# Teaching an antibody to hold a hydrolase: a walk through the mutations

The target here is an alpha/beta hydrolase from Rhodobacterales, possibly a single domain of the full protein. The binder is an antibody Fv, a VH and a VL domain, and residues are numbered sequentially along each chain. Structures and binding verdicts alike came out of a computer model judging predicted interfaces; nothing was measured.

Target sequence: MQAGFETLNGKAFFVRRWGDPALPPLLMLHGFPEYGGAWQELAERLCHRFYCIAPDQRGYGQSWAPQDVGDYATSRLVADMADLIPSSGAPVTVLGHDWGAAVAYGLAMFRPNLVSRLIIANGVHPVPFQRALAAGGPQAAASQYNRRPAARRIGGRSNGQ

Starting design: VH: EVKLEESGGGLVQPGGSMKLSCVASGITFSNDWMSWVRQSPEKGLEWVAEIKNKPQGYATHYAASVKGRFTISRDDSKSSVYLQMNNLRPEDTGIYYCTTPFSYPELKDYWGQGTSLTVSS VL: DIVLTQSPASLAVSLGQRATISCRASESLSHYGFNLLNWFQQRPGQPPKLLIYAASNLASGVPARFSGSGSGTDFSLNIHPMEEDDTAMYFCQQINFGSKTFGGGTKLEIK

Modelled complex:
């Protein structure tokens, strides 16, 4: 596993990577209240077949966490990932869980050249959670302390609880 | 800068065939999806067909009104997209545009100036 | 297919005033927090060009006097202030289902 900071749209994002960069890229997008490290167990099982890439999205983990609620519009999260994908090998297979599913869907619909395959594990988060993250409320604080909900598999369904 | 240039339109009788071509410059053509959109006074703008890039298997999709009659194809070495149109009908009459709806890596579409097709006896 | 109904079919607006164009979809276009509706401008003698994607996001190079709003089935394009170069046809487009469909268009003119 390699981990470090990368600049996306002029801001610092923490990114974890597993496997050989020559393998097909798999972008793994966490949901609420997760972070990129939530993918570790799945990435270790897949890194012999995929180059696994797991960013901490804005407001989570060690990545940049803006204060304004407008900075958490899903289109802005999509723009962060659109800036990440070319350095990881476009197009990618994108896997989204919970809120990450909304970001993955946005990439597939509005940056389709960057996405070879879309995998959705869950639904879309409500707008109130985005507002709480921007305001620095309990959910934003909890995500910065790296809580560890169970990882989800493709085709398997459980609530993001 | 970016240019998409269509050719091959003209007058054709019902039941006839025609092949349209579009040559692109100023973009990384092999990364882009390519589409054909047509326009007529009666029907307005109508999406016709699309073809994806090589990593996405050059997958094609067609509007129901043309499926089975039209074939979209591309040649990345010539930066060209084509539309083979068979069994043409008067309702296929219009201006045919070649377009890239979201050219990588920008948030901008590109369109050609269009080529005119008239299907009439 | 999803049907898009634009209104009005034609609109005349004085320079500097606000123009509002509506688009209604026969089914919801809201998915995963996105509204899968785009707006295009077509000036006389030119091909269309993208103005707004995902209901409210400006495409590259589009001036801020253009804005989009709405969700689900009801969407609006606003132009304020109206300028001479805004005389054009305006089309909404949905991208959600197998075929991509356009609205019938709205002709916008200077009054």

In the predicted complex, the antibody sat over a patch built from target helices and neighbouring loops. Target Phe110 was its greasy centre, touched by VH Phe102 and by VL Phe34, Leu36, Tyr53, Ala54 and Ile95. Target Tyr105 lay close by, against VL His31, Tyr32, Phe34 and Leu36. VH covered the loop side: Trp33 rested on Pro112, Pro55 on Pro91, Tyr104 on Pro86 and Leu114, and Leu107 on Arg111. A few hydrogen bonds framed the edges, including VH Asp32 to Asn113 and VL Asn57 to Ser75.

Each mutation below was made on the working design, meaning the best one so far.

## VL p.His31Lys

Carrying p.His31Lys in CDR-L1, the binder was predicted to bind worse than the working design, which stayed as it was. His31 had lain against target Tyr105. With lysine there, the model could not settle on a reliable placement, so there were no new contacts to compare. The swap replaces an aromatic ring with a flexible, positively charged chain, but the contacts don't show why that should hurt.

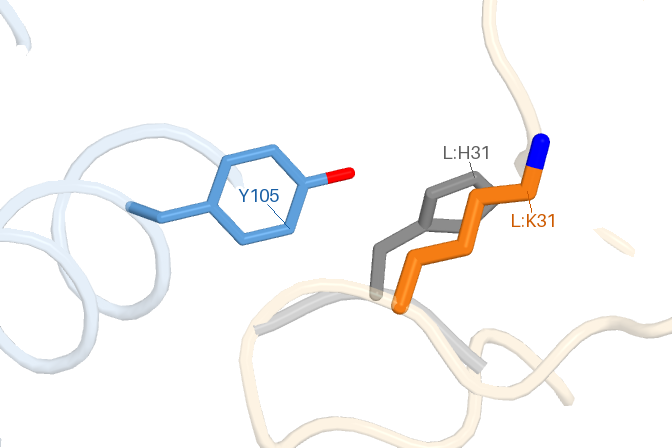
Close-up of VL p.His31Lys, laid onto the earlier design's pose, with target Tyr105. Only one of the repeated predictions is pictured each time, with dashes for its possible hydrogen bonds; some don't hold up in repeat predictions, and the text doesn't count them.

## VL p.Asn35Thr

Looked at p.Asn35Thr, also in CDR-L1, next. Predicted call: it reduces binding, so Asn35 was kept. This asparagine had only grazed target Phe110, and the threonine version gave no dependable pose. With so little contact to lose, the interface offers no clear explanation.

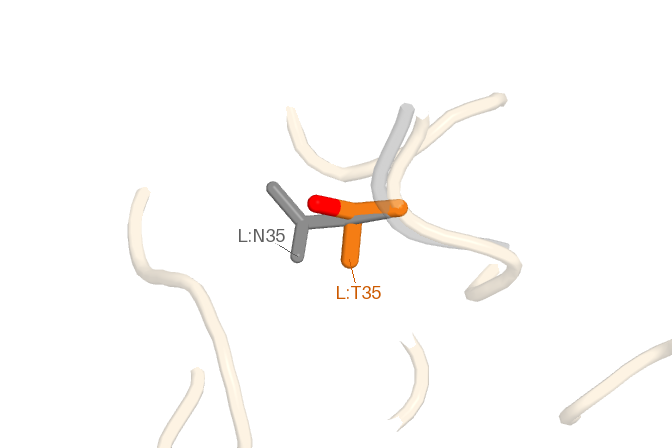
Close-up of VL p.Asn35Thr, laid onto the earlier design's pose, with no target residue close enough to be drawn.

## VH p.Gln56Tyr

With p.Gln56Tyr installed in CDR-H2, the antibody was expected to prove an inferior binder, and the mutation was dropped. The Gln56 side chain had hydrogen-bonded to the backbone of target Pro112 and Val115 while resting against Ser116. Tyrosine left the model without a trustworthy arrangement. A likely reason is that a bulky, rigid ring is a poor stand-in for a slim amide that was serving two backbone partners.

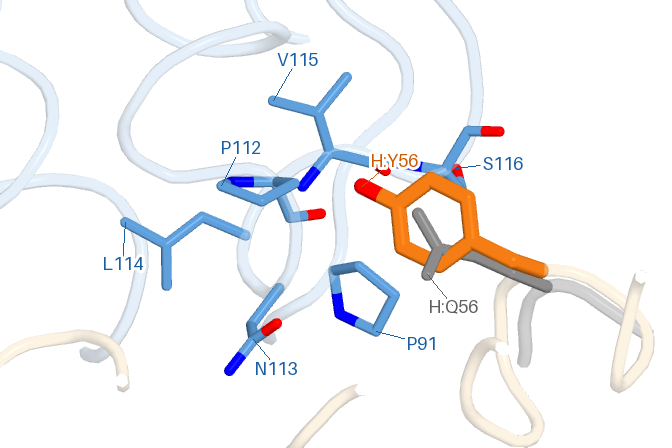
Close-up of VH p.Gln56Tyr, laid onto the earlier design's pose, with target Pro91, Pro112, Asn113, Leu114, Val115 and Ser116.

## VL p.Phe34Tyr

The way I see it, p.Phe34Tyr in CDR-L1 was a predicted loss for binding, and phenylalanine stayed. Phe34 was one of the busiest residues in the interface, lying against target Thr74, Tyr105, Gly106 and Phe110. The tyrosine version had no pose worth relying on. Tyrosine keeps the ring but adds a hydroxyl, which may have lacked a good partner in this mostly greasy spot.

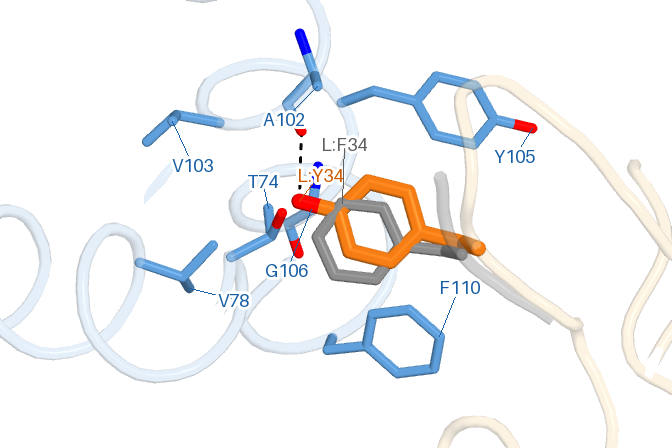
Close-up of VL p.Phe34Tyr with target Thr74, Val78, Ala102, Val103, Tyr105, Gly106 and Phe110.

## VL p.Ile95Leu

Bearing the p.Ile95Leu substitution in CDR-L3, the binder was modelled to hold the target less strongly, so the working design was unchanged. Ile95 had nestled against target Met109 and Phe110. Leucine is just as greasy and the same size, yet the model lost its confident placement. That hints that the shape of the side chain matters here, not just its oiliness.

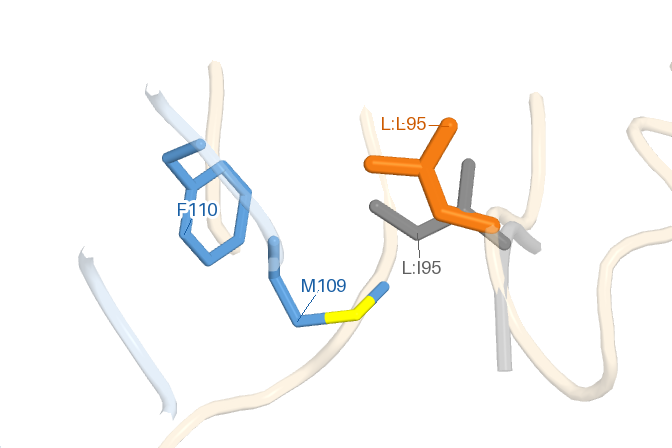
Close-up of VL p.Ile95Leu with target Met109 and Phe110.

## VH p.Pro55Trp

Carrying p.Pro55Trp in CDR-H2, the antibody was predicted to bind worse than the working design, and proline was retained. Pro55 had made a compact contact with target Pro91. No credible pose emerged with tryptophan in its place. The much larger side chain may simply have been too big for the space.

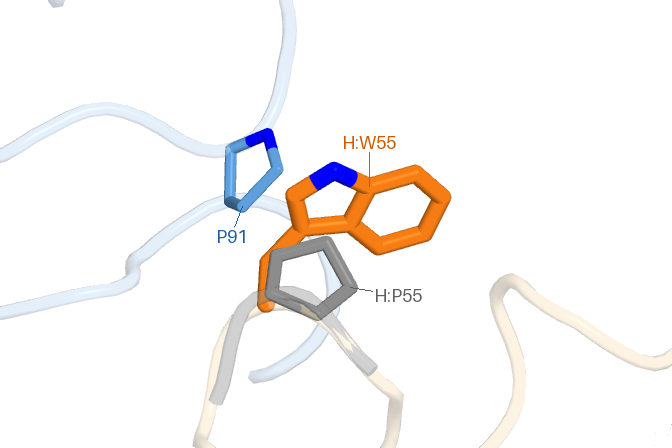
Close-up of VH p.Pro55Trp, laid onto the earlier design's pose, with target Pro91.

## VH p.Tyr104Lys

Looked at p.Tyr104Lys in CDR-H3. Predicted call: it reduces binding, and Tyr104 stayed. The tyrosine had covered target Pro86 and Leu114, two nonpolar residues. Lysine offers a charged tip instead of a broad ring, probably a poor match for that surface, and the model found no placement it could stand behind.

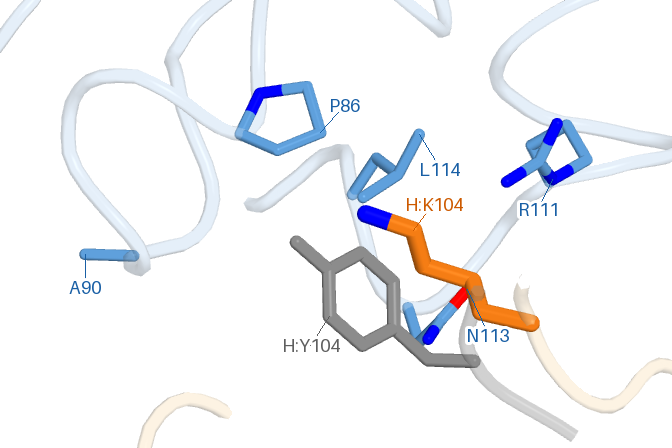
Close-up of VH p.Tyr104Lys with target Pro86, Ala90, Arg111, Asn113 and Leu114.

## VL p.Phe34Trp

With p.Phe34Trp installed, the antibody was predicted to prove a superior binder, and the mutation was carried forward. Tryptophan kept every contact phenylalanine had made, with target Thr74, Tyr105, Gly106 and Phe110, and added Ser75 and Val78. Its side chain also hydrogen-bonded to the backbone of Ala102. The likely gain is a larger aromatic surface whose one polar group found a partner.

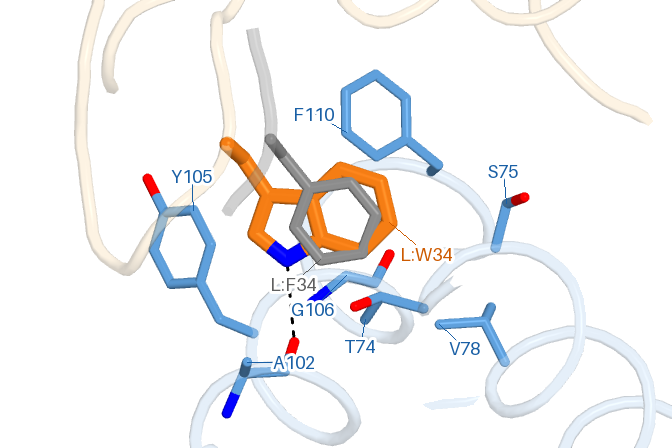
Close-up of VL p.Phe34Trp with target Thr74, Ser75, Val78, Ala102, Tyr105, Gly106 and Phe110.

## VL p.Ile95Val

The way I see it, p.Ile95Val, now alongside Trp34, was a predicted loss for binding, and isoleucine remained. Ile95 had been in firm contact with target Met109 and Phe110. Valine kept only a marginal touch on Met109, and the whole pose moved. Valine is the smaller side chain, so it probably left this greasy contact underfilled.

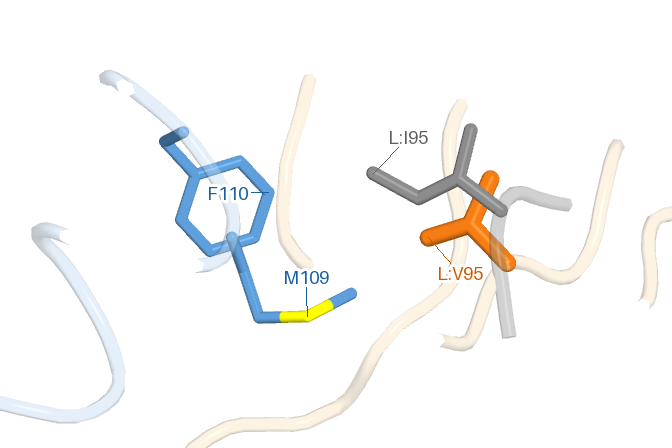
Close-up of VL p.Ile95Val with target Met109 and Phe110.

## VH p.Ser103Pro

Bearing the p.Ser103Pro substitution in CDR-H3, the binder was predicted to grip the target more strongly, and proline joined Trp34 in the working design. Ser103 had made no lasting contact, and Pro103 only brushed target Asn113. Elsewhere, VH Asp32 picked up a hydrogen bond to Asn113, one also seen in the starting design. That bond may have helped, but the direct contacts of residue 103 don't account for the improvement.

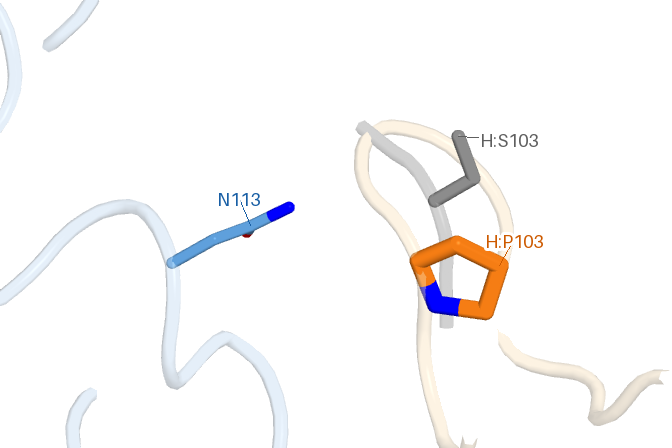
Close-up of VH p.Ser103Pro with target Asn113.

## VH p.Gln56Arg

Carrying p.Gln56Arg in CDR-H2, the antibody was predicted to bind worse than the working design, so glutamine was kept. The Gln56 side chain had hydrogen-bonded to the backbone of target Pro112 and Val115. Arginine held on to Val115 and lay against Ser116, but gave up Pro112 as the pose shifted. The missing bond may have contributed, though the overall movement makes the cause hard to pin down.

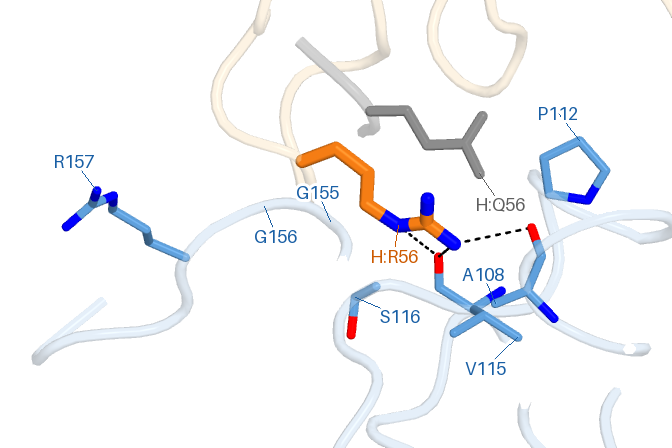
Close-up of VH p.Gln56Arg with target Ala108, Pro112, Val115, Ser116, Gly155, Gly156 and Arg157.

## VL p.His31Lys, with Trp34 and Pro103 in place

Looked at p.His31Lys again, this time on the updated working design. Predicted call: it enhances binding, and lysine was carried forward. Both His31 and Lys31 lay against target Tyr105, though the pose shifted. The same mutation had been predicted to hurt the starting design, so its value seems to depend on its surroundings. Whether Trp34, Pro103 or both made the difference was not isolated, and the contacts don't say.

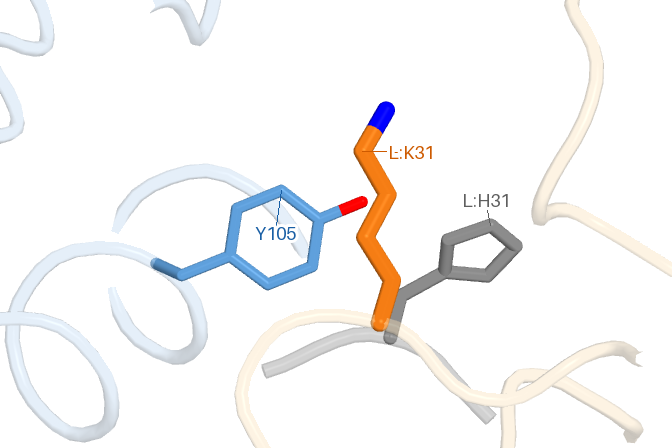
Close-up of VL p.His31Lys in the updated working design, with target Tyr105.

## VH p.Asp32Asn

With p.Asp32Asn installed in CDR-H1, the antibody was expected to prove an inferior binder, and aspartate stayed. Asp32 had hydrogen-bonded to target Asn113; Asn32 was left with a glancing touch. The two side chains are nearly the same size, so the lost negative charge is the likelier culprit, through a weaker hold on Asn113.

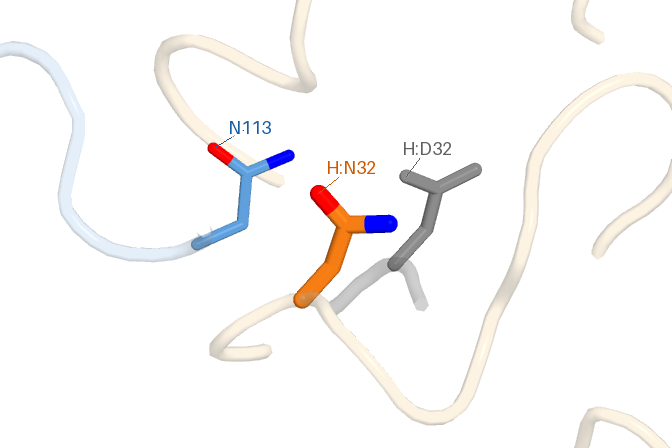
Close-up of VH p.Asp32Asn with target Asn113.

## VH p.Tyr104Ile

The way I see it, p.Tyr104Ile in CDR-H3 was a predicted loss for binding, and tyrosine held its place. Isoleucine still met target Leu114 and gained Asn113, but lost Pro86. The shifted pose even brought new hydrogen bonds, from the VH Asn31 backbone to Asn113 and from the Gln56 side chain to the backbone of Pro112. These evidently didn't compensate, perhaps because isoleucine lacks tyrosine's broad ring.

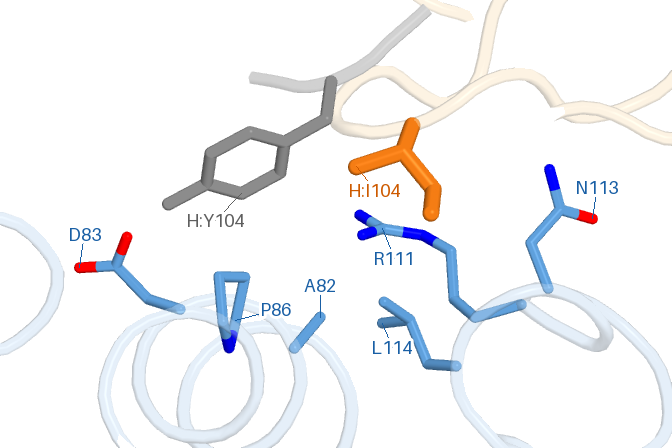
Close-up of VH p.Tyr104Ile with target Ala82, Asp83, Pro86, Arg111, Asn113 and Leu114.

## VH p.Leu107Pro

Bearing the p.Leu107Pro substitution in CDR-H3, the binder was modelled to hold the target less strongly, so Leu107 was kept. Both leucine and proline lay against target Arg111. What disappeared was a neighbouring hydrogen bond from the backbone of VH Pro105 to that same arginine. Its loss is a plausible reason for the decline.

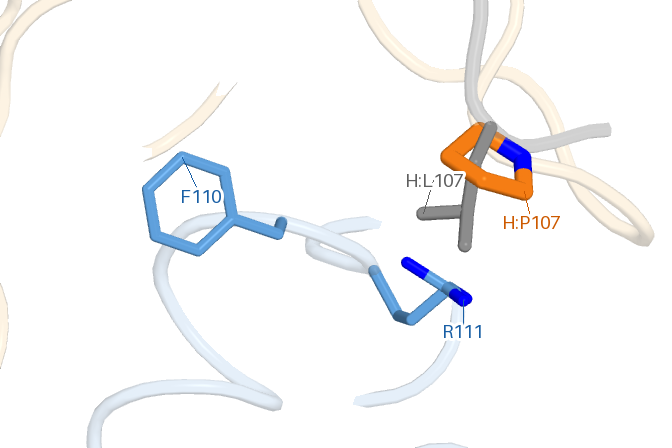
Close-up of VH p.Leu107Pro with target Phe110 and Arg111.

## VH p.Gln56Arg, with Lys31 in place

Carrying p.Gln56Arg on the newest working design, the antibody was predicted to bind about as well as before, so glutamine was retained. Arginine kept the contact with target Ser116 but lost the side-chain hydrogen bond to the backbone of Val115. That bond may therefore be worth little in this setting, or something unseen may have offset it.

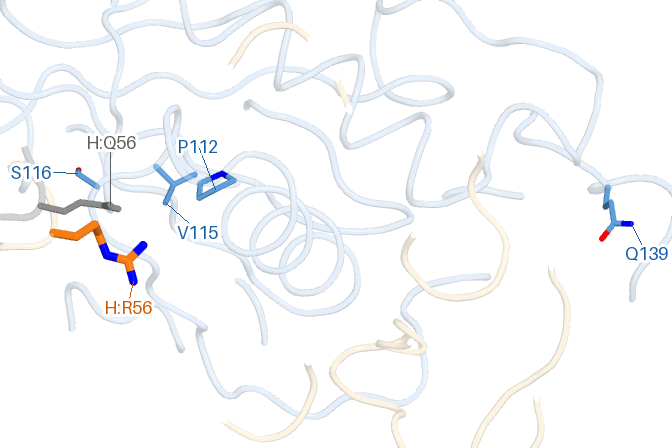
Close-up of VH p.Gln56Arg in the newest working design, with target Pro112, Val115, Ser116 and Gln139.

## VL p.Ala54Ile

Looked at p.Ala54Ile in CDR-L2. Predicted call: it reduces binding, and by a large margin, so alanine stayed. Ala54 had sat snugly against target Phe110. With isoleucine, the model could no longer place the antibody convincingly. The likeliest explanation is crowding: a bulkier side chain where a tiny one fitted.

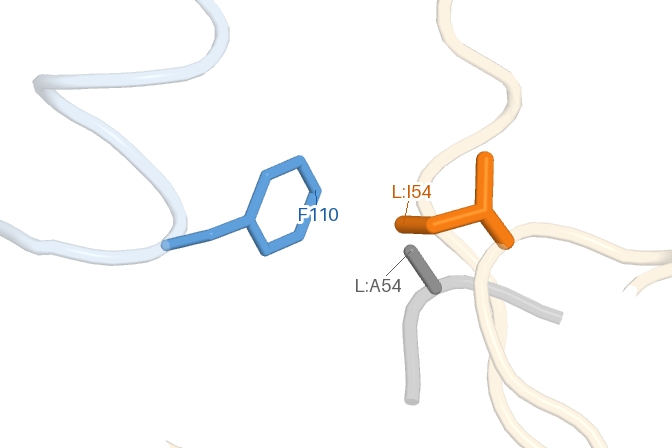
Close-up of VL p.Ala54Ile with target Phe110.

## The design that came out on top

The best design carried three mutations: VL p.Phe34Trp, VH p.Ser103Pro and VL p.His31Lys. Together they were predicted to bind far better than the starting antibody, although the model was only moderately confident in the interface.

Final design: VH: EVKLEESGGGLVQPGGSMKLSCVASGITFSNDWMSWVRQSPEKGLEWVAEIKNKPQGYATHYAASVKGRFTISRDDSKSSVYLQMNNLRPEDTGIYYCTTPFPYPELKDYWGQGTSLTVSS VL: DIVLTQSPASLAVSLGQRATISCRASESLSKYGWNLLNWFQQRPGQPPKLLIYAASNLASGVPARFSGSGSGTDFSLNIHPMEEDDTAMYFCQQINFGSKTFGGGTKLEIK

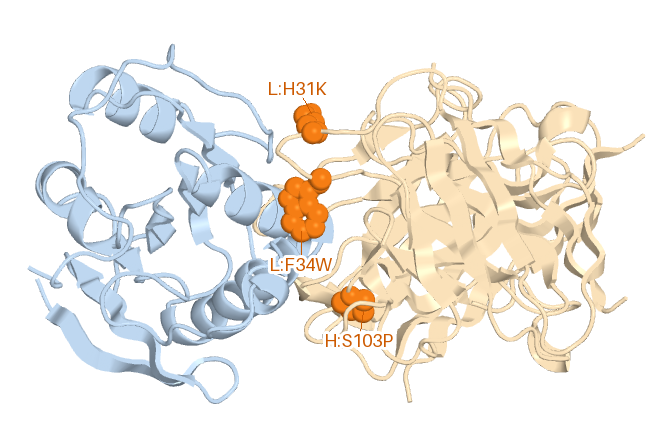
The whole final complex, with the target in pale blue, the binder in pale orange and the side chains that differ from the start as orange spheres.

## What this target wants from a binder

The predictions favor a binder that builds around target Phe110 and Tyr105. At VL 34, they favor a large aromatic: tryptophan came out ahead of phenylalanine, while tyrosine fell behind it. So the advice is not simply "add a ring", nor "avoid polar groups", but to use a broad ring whose polar group has a partner.

Around that centre, fit appears to matter. VL 95 favored isoleucine over both leucine and valine, beside Met109 and Phe110. VL 54 favored small alanine, and VH 55 favored compact proline against Pro91. Extra bulk at these last two positions is best avoided.

On the VH side, position 104 favored tyrosine over lysine or isoleucine, over Pro86 and Leu114. Position 32 favored a negatively charged aspartate to hold Asn113. Position 107 favored leucine over proline, with the nearby backbone bond to Arg111 kept intact.

Other lessons are looser. At VH 56, glutamine was never beaten, but arginine went from worse to equivalent as the design changed, so its hydrogen bonds look useful rather than essential. Proline at VH 103 was favored without a clear contact to explain it, and asparagine at VL 35 was favored over threonine just as obscurely. Lysine at VL 31 was favored only once Trp34 and Pro103 were present. A mutation that fails in one design may therefore deserve another look after its surroundings change.